# Designing a minibinder against a Hyphomicrobiales decarboxylase

A tyrosine near the end of a glycine-rich helix is the landmark of this site on a decarboxylase from Hyphomicrobiales. The structures and binding effects described here, however believable, were all computed rather than measured.

Target sequence: MSAPGADHVLPLREGAVSGPPRGASIIAQIKKANIEYVLSVPDQHTSVGLLYPIAADRDLRLIRVCKEDECFGIAAGLTYGNIRSLILVQYTGFLYAANAIRGVPCEQKLPMCFMIGMLGKEPGVPATQSKKFGLRIIEPILDAMGIQHTSIETEDDVPKISGLIDAAWRESRPQAIILGGRPEAK

Starting binder, 66 residues: MEIYKISKSMIRRLPPEIIAAYFIGHAGNISPEEVIEEIRESLPDFSESDRDSVIAAARKILERRR

In silico complex, binder last:
């Protein structure tokens, strides 16, 4: 597993036709990593290309709670039972839950994985250069919290997901997966 | 994990295993017996049958520890 390549910018391959991440490809990776539960809140800001197919999937259990911070306590309990879960939040939910993320997976060094939707991110623009303040601060906050994070920008990035989840459990730490490319329904 | 709580109105709508996971995650390092007692004391408004379902789920989760 190599470190990320270029600094803050993911190069576009000349002549490549890799499009946005497909929800179906992401779900296949989630299942490959033995995720049993997906934890989220009911809101219109959740990725349509991912949340809806997850809710329809026969092997994944989608659990909707009232507040994003509740996801992290539940995930901790599941982790103690050797049950893998995935938390799905938008960047605003990550910000809302920051204290729970600090106190639960960070301080207890618990295996835990969460995906962060980047609603409104400009295609091809690094989040740190977004015109939206809330998007610009996500990676710096993750860095300050010591949370490993990887951005999934295109379909070519999707195969990384299962290994990122497995590494969180292998190394007993939280892992953030940034959905820098908006997942498409399919 | 004392820094957040599930809404009481929402907790009644969750599956027993998720309610149990909440208490186990909140409890941290305490013994299985103490987790079970915490569940009993924290769910007085549940029917006996519903509370027993949460407790059974908690025992299953705790048995899966390695």
């Amino acid at each position: 597993m190599s470190a990320p390549g270029a600094d803050h910018v993911l190069p576009l391959r000349e002549g490549a036709v890799s499009g946005p991440p497909r929800g179906a490809s992401i779900i296949a990776q989630i299942k490959k990593a033995n995720i049993e539960y997906v934890l989220s809140v009911p809101d219109q800001h959740t990725s349509v290309g991912l949340l809806y197919p997850i809710a329809a999937d026969r092997d994944l259990r989608l659990i909707r709670v009232c507040k994003e911070d509740e996801c992290f306590g539940i995930a901790a309990g599941l982790t103690y039972g050797n049950i893998r879960s995935l938390i799905l939040v938008q960047y605003t939910g990550f910000l809302y839950a920051a204290n729970a993320i600090r106190g639960v997976p960070c301080e207890q060094k618990l295996p835990m994985c969460f995906m962060i939707g980047m609603l409104g991110k400009e295609p091809g623009v690094p989040a740190t250069q977004s015109k939206k303040f809330g998007l610009r601060i996500i990676e710096p906050i993750l860095d300050a919290m010591g949370i490993q994070h990887t951005s999934i920008e295109t379909e070519d990035d999707v195969p990384k997901i299962s290994g990122l989840i497995d590494a969180a459990w292998r190394e007993s730490r939280p892992q953030a997966i940034i959905l820098g490319g908006r997942p498409e329904a399919k | 994990m004392e820094i957040y709580k599930i809404s009481k109105s929402m907790i009644r709508r969750l599956p027993p295993e998720i309610i149990a996971a909440y208490f186990i995650g909140h409890a941290g390092n305490i013994s299985p017996e103490e987790v079970i007692e915490e569940i009993r004391e924290s769910l007085p408004d549940f029917s006996e049958s519903d509370r027993d379902s949460v407790i059974a789920a908690a025992r299953k989760i705790l048995e899966r520890r390695r």

The binder began with Ala21 and Ile24 against that helix, around target Gly77, and Arg65 on the landmark, target Tyr80. Each variant was built on, and compared with, the best design so far, called the template. Edited residues always belong to the binder.

Variant 1 changed tyrosine 4 to phenylalanine and alanine 21 to glycine. Tyr4 had rested on target Asp69 and Ala100, and Ala21 on target Gly77 and Leu78. Affinity probably sank below the template's, and no reliable pose emerged. Losing a hydroxyl could have mattered, as could replacing a helix-favouring alanine with flexible glycine.

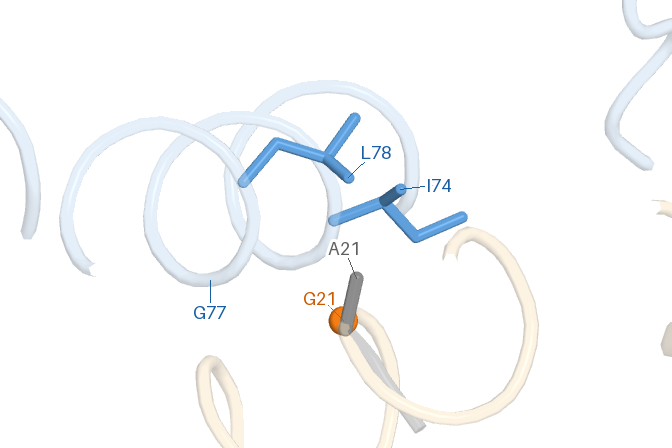
Alanine 21 to glycine beside target Ile74, Gly77 and Leu78, with the old side chain gray, the new one orange and target residues blue. Dashes in these pictures mark polar contacts in a single prediction; some don't hold up in repeat predictions, and the text doesn't count them.

Variant 2 changed tyrosine 4 to phenylalanine, isoleucine 61 to arginine and arginine 65 to serine. Tyr4 had lain on target Asp69 and Ala100, Ile61 had grazed target Gly77, Gly81 and Ile83, and Arg65 had leaned on target Tyr80. With these swaps, the design ended up a weaker predicted binder, without a trustworthy pose. Both variants lacking the Tyr4 hydroxyl had now suffered, though neither isolated it.

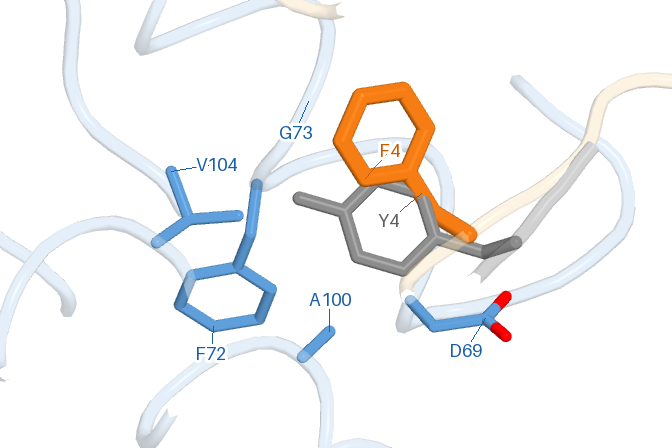
Tyrosine 4 to phenylalanine, with target Asp69, Gly73 and Ala100.

Variant 3 changed histidine 26 to methionine and glutamate 38 to valine. Neither old residue had touched the target steadily. The modelled grip tightened, and this became the template. Met26 only brushed target Gly73 and Val104, and Val38 made no steady contact. However, binder Leu14 now met target Val65, and binder Tyr22 met target Glu70 and Gly73, suggesting that the edits helped indirectly by seating the binder better.

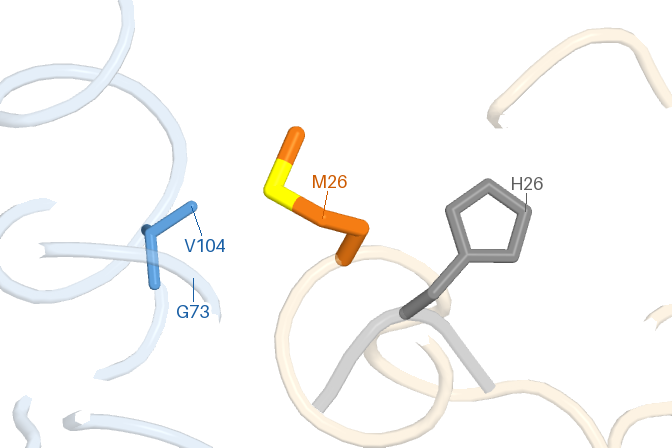
Histidine 26 to methionine, with target Gly73 and Val104.

Variant 4 changed isoleucine 6 to arginine and glutamate 17 to tyrosine. Ile6 had touched target Glu70, and Glu17 had formed a salt bridge with target Arg61. Predicted affinity was maintained, so the template stayed. Arg6 found no steady partner, while Tyr17 lay against target Leu78 and Ile83. The new hydrophobic contact may have offset the losses.

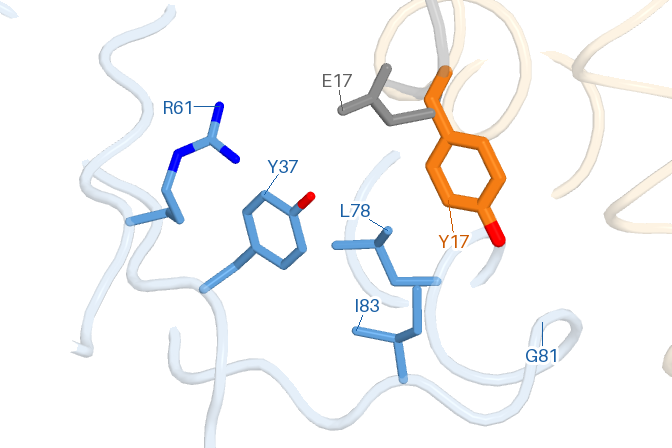
Glutamate 17 to tyrosine, with target Arg61, Leu78 and Ile83.

Variant 5 changed asparagine 29 to threonine and isoleucine 61 to valine. Asn29 had lacked steady contact, and Ile61 had skimmed target Gly77, Tyr80 and Gly81. Affinity probably stayed level with the template's, and the edits were dropped. Both new residues touched the target only lightly. Binder Ile30 reached target Tyr80 and binder Arg64 paired with target Glu36, but binder Leu14 and Tyr22 lost contacts, perhaps an even trade.

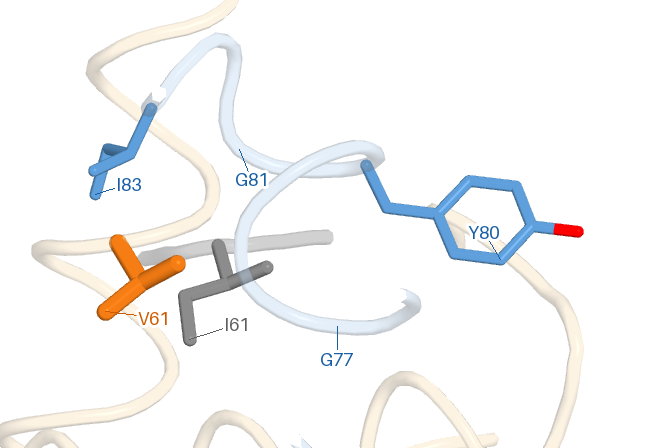
Isoleucine 61 to valine, with target Gly77, Gly81 and Ile83.

Variant 6 changed glycine 25 to leucine, isoleucine 61 to asparagine and arginine 65 to serine. Gly25 had sat close to target Gly73, Ala76 and Gly77, while Ile61 had grazed, and Arg65 rested on, target Tyr80. These swaps left a much weaker predicted binder with no dependable pose. Glycine lets helices approach closely, so leucine may not have fitted, although the other edits could also have contributed.

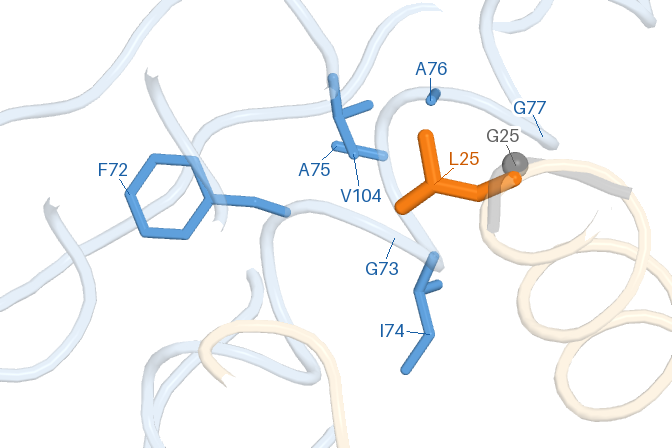
Glycine 25 to leucine, laid onto the template's pose, with target Gly73, Ala76 and Gly77.

Variant 7 changed isoleucine 61 to tyrosine and arginine 65 to tyrosine. Ile61 had lightly touched the target helix around Gly81, and Arg65 had lain on target Tyr80. The computed grip loosened. Tyr61 pressed on target Gly81 and Ile83, and Tyr65 on target Tyr80, but binder Leu14 and Tyr22 each lost contact elsewhere. Bulk at this edge may have levered the binder away.

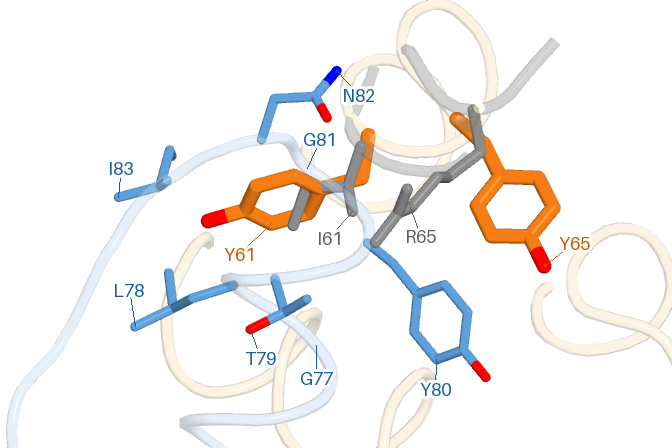
Isoleucine 61 and arginine 65 to tyrosine, with target Tyr80, Gly81 and Ile83.

Variant 8 changed proline 15 to isoleucine, glutamate 17 to alanine and arginine 64 to serine. Pro15 had brushed target Arg61 and Ile63, Glu17 had paired with target Arg61, and binder Arg64 had touched target Ile83 and hydrogen-bonded to target Gly81 and Asn82. Predicted affinity decreased sharply, and the pose was uncertain. Since variant 4 had tolerated losing the salt bridge, shortening Arg64 seemed the likelier cause.

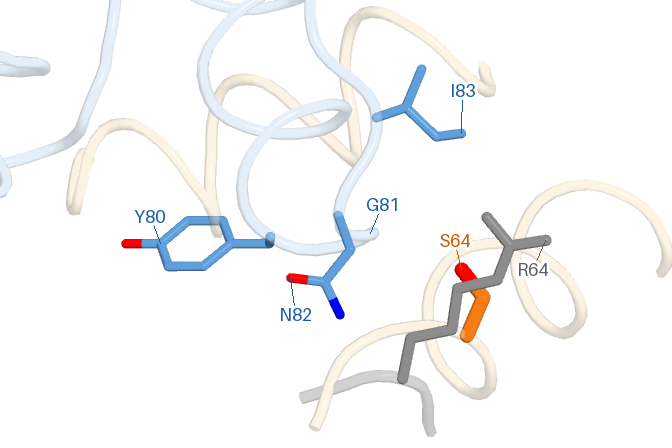
Arginine 64 to serine, laid onto the template's pose, with target Gly81, Asn82 and Ile83.

Variant 9 changed isoleucine 6 to asparagine, serine 7 to phenylalanine and tyrosine 22 to aspartate. All three had contacted target Glu70, Ser7 through its backbone; Ser7 had also touched target Cys66, and Tyr22 target Gly73 and Ile74. Affinity probably sank far below the template's. Asn6 lost contact, Phe7 met Glu70 without the hydrogen bond, and Asp22 kept only Ile74. A short, acidic side chain plausibly suited this acidic neighbourhood poorly.

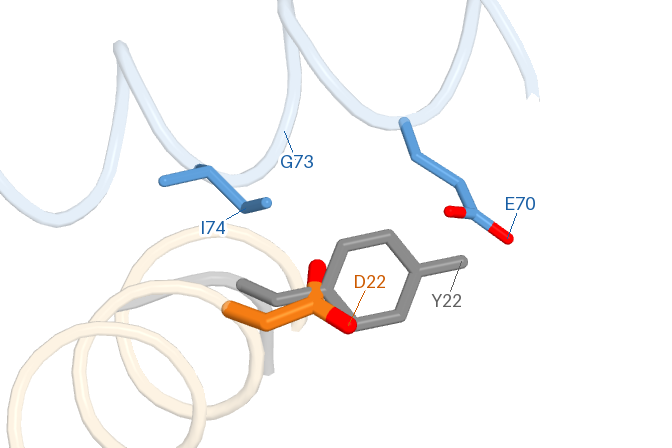
Tyrosine 22 to aspartate, with target Glu70, Gly73 and Ile74.

Variant 10 changed glutamate 17 to glutamine, tyrosine 22 to phenylalanine and isoleucine 24 to arginine. Glu17 had paired with target Arg61, Tyr22 had covered target Glu70, Gly73 and Ile74, and Ile24 had rested on target Gly77 and Tyr80. The swaps produced a much weaker predicted binder that could not be placed confidently. Forcing charge into a hydrophobic contact at position 24, or removing the hydroxyl at 22, could explain it.

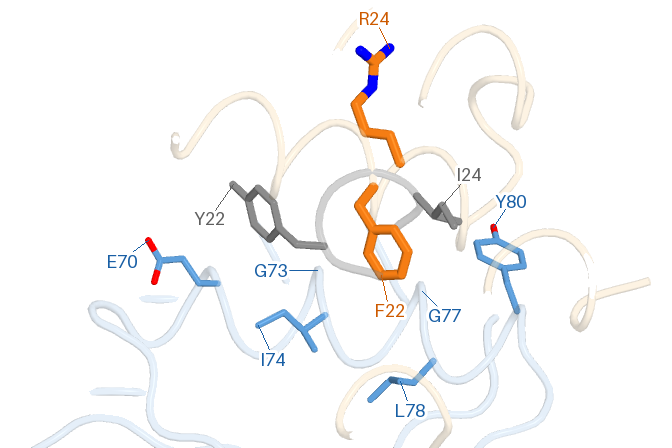
Tyrosine 22 to phenylalanine and isoleucine 24 to arginine, laid onto the template's pose, with target Glu70, Ile74, Gly77 and Tyr80.

Variant 11 changed methionine 10 to glutamate, leucine 14 to arginine and proline 15 to serine. Met10 had lain on target Val65 and Cys66, Leu14 on target Val65, and Pro15 lightly on target Arg61 and Ile63. The modelled grip loosened. Glu10 kept Cys66 but sat near target Glu70, inviting repulsion. Arg14 made only glancing contact and Ser15 none that lasted, which probably added to the cost.

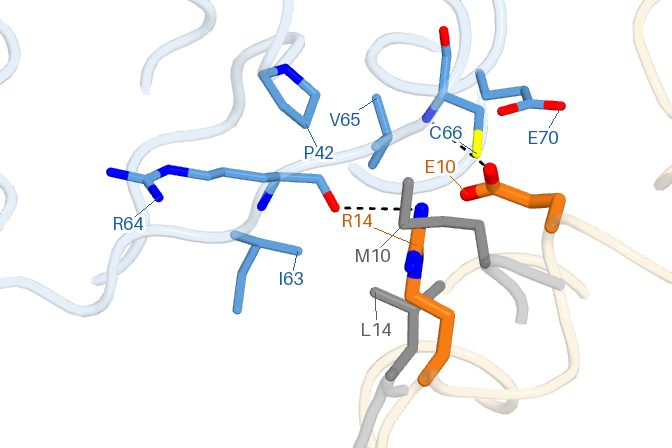
Methionine 10 to glutamate and leucine 14 to arginine, with target Val65, Cys66 and Glu70.

Variant 12 changed proline 15 to lysine, tyrosine 22 to leucine and arginine 65 to asparagine. Pro15 had grazed target Arg61 and Ile63, Tyr22 had spanned target Glu70, Gly73 and Ile74, and Arg65 had touched target Tyr80. Predicted affinity decreased greatly, even though Asn65 gained a hydrogen bond to the Tyr80 backbone. Lys15 had no steady partner, and Leu22 missed Glu70, possibly the more important loss.

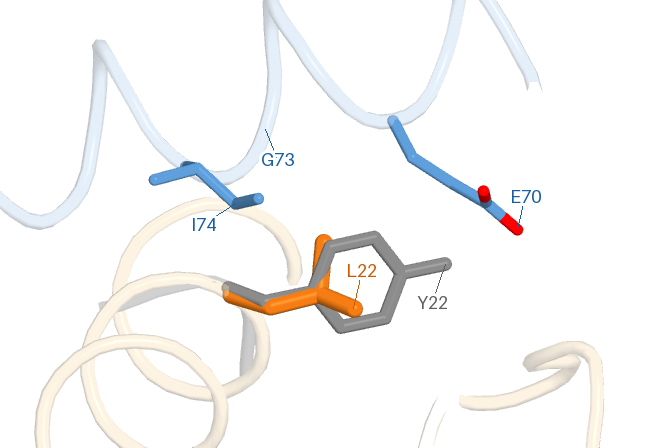
Tyrosine 22 to leucine, with target Glu70, Gly73 and Ile74.

Variant 13 changed alanine 21 to glutamine and arginine 65 to valine. Ala21 had nestled against target Ile74, Gly77 and Leu78, and Arg65 against target Tyr80. Affinity probably fell below the template's. Val65 kept Tyr80, and Gln21 hydrogen-bonded to the Leu78 backbone but lost Ile74. Binder Ile24 also left target Gly77, suggesting that glutamine crowded the two helices.

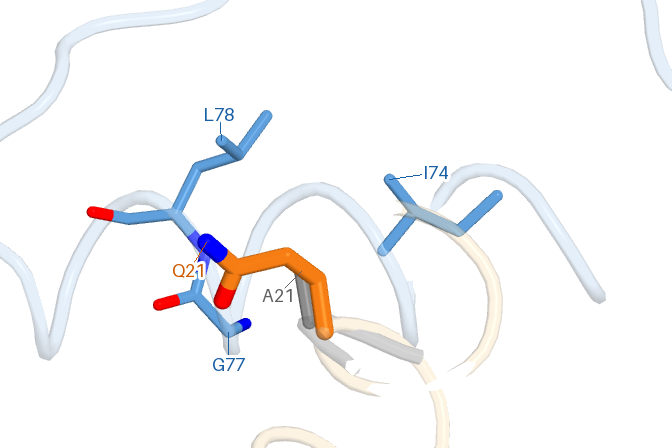
Alanine 21 to glutamine, with target Ile74, Gly77 and Leu78.

Variant 14 changed leucine 14 to lysine, proline 15 to asparagine and isoleucine 18 to leucine. Leu14 had touched target Val65, Pro15 had skimmed target Arg61 and Ile63, and Ile18 had contacted target Tyr37, Ile63 and Ile74. With these swaps, the design was predicted to bind much like the template, which was retained. Lys14 and Asn15 lost contact, and Leu18 kept only Ile63. New hydrogen bonds from binder Ser7 and Gly25 to target Glu70 and Gln108, respectively, may have compensated.

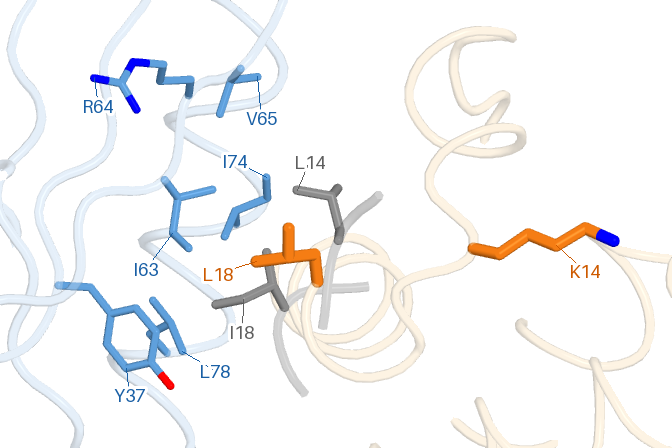
Isoleucine 18 to leucine and leucine 14 to lysine, with target Tyr37, Ile63, Val65 and Ile74.

Variant 15 changed serine 7 to glutamate and tyrosine 22 to valine. Ser7 had touched target Cys66 and hydrogen-bonded to target Glu70, while Tyr22 had covered target Glu70, Gly73 and Ile74. The computed grip loosened greatly, and the binder shifted. Glu7 merely brushed target Arg64, and Val22 kept only Ile74. Both positions had let go of Glu70, a likely reason for the slip.

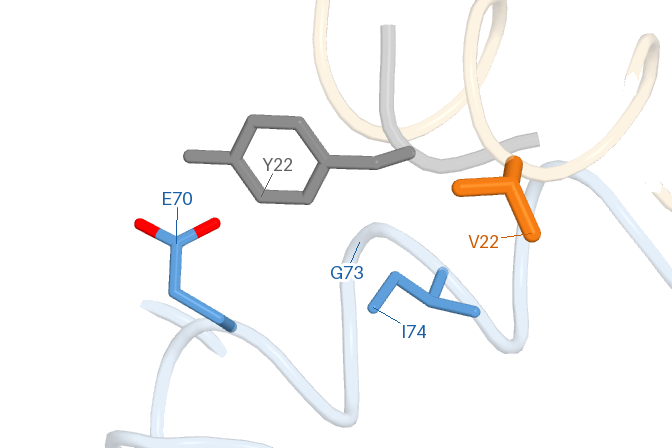
Tyrosine 22 to valine, with target Glu70, Gly73 and Ile74.

Variant 16 changed leucine 14 to glutamine, tyrosine 22 to histidine and isoleucine 30 to proline. Leu14 had rested on target Val65, Tyr22 on target Glu70, Gly73 and Ile74, and Ile30 on nothing steadily. Predicted affinity increased greatly, making this the template. Gln14 hydrogen-bonded to the backbone of target Arg64, His22 kept tyrosine's partners, and Pro30 remained without steady contact. Binder Ile3 gained target Gly103, and binder Tyr4 gained target Asp69 and Glu70. A smaller polar ring may have made room for them, and proline may have stiffened its loop, but no edit was isolated.

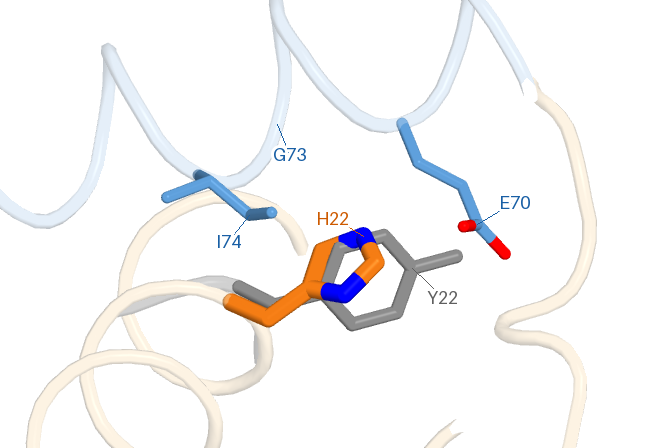
Tyrosine 22 to histidine, with target Glu70, Gly73 and Ile74.

Variant 17 changed asparagine 29 to threonine, proline 44 to serine and isoleucine 61 to valine. Asn29 had by now settled on target Tyr80, Pro44 had lacked steady contact, and Ile61 had grazed target Gly77 and Gly81. Affinity probably sank below the template's. Thr29 and Val61 made only light contact, Ser44 none, and binder Tyr4 lost its hydrogen bond to the backbone of target Gly73. Two of these edits had been tolerated together in variant 5, so either the new template depended more on the original residues or losing Pro44 unsettled the fold.

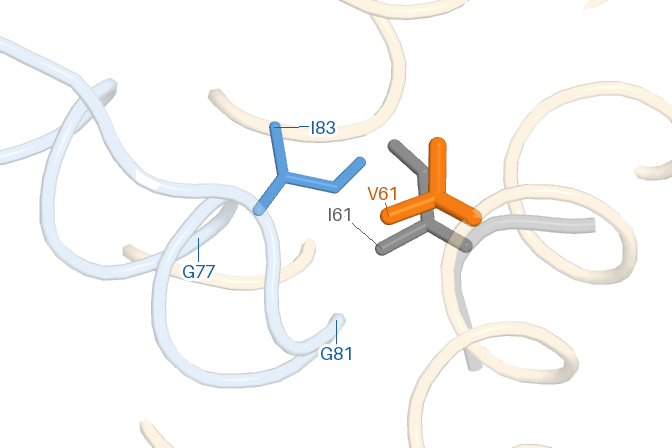
Isoleucine 61 to valine, with target Gly77, Gly81 and Ile83.

Variant 16 was the best overall, with a confidently modelled interface and far stronger predicted binding than the start. It carried Met26 and Val38 from variant 3, together with Gln14, His22 and Pro30.

Final binder: MEIYKISKSMIRRQPPEIIAAHFIGMAGNPSPEEVIEVIRESLPDFSESDRDSVIAAARKILERRR

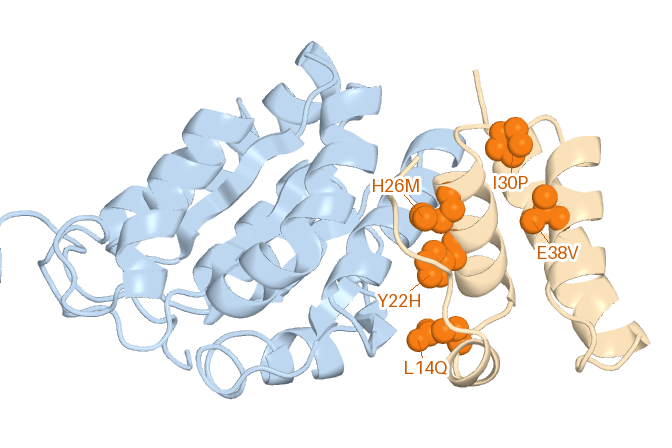
The final complex, with the target pale blue, the binder pale orange and side chains that differ from the start as orange spheres.

The predictions favoured a close fit along the target's glycine-rich helix: small binder residues at 21 and 25, flanked by hydrophobic ones at 18 and 24. Near target Glu70, they favoured a polar ring at 22, methionine at 10, serine at 7 and tyrosine at 4, whose hydroxyl could reach the backbone of target Gly73. Binder Gln14 supplied another hydrogen bond to the target backbone, while binder Asn29, Arg64 and Arg65 held the end around target Tyr80 to Ile83.

They disfavoured acidic residues near target Glu70, aliphatic ones at 22, bulk at 21, 25 or 61, charge at 24 and a short side chain at 64. Because every variant combined edits, these preferences remain inferences.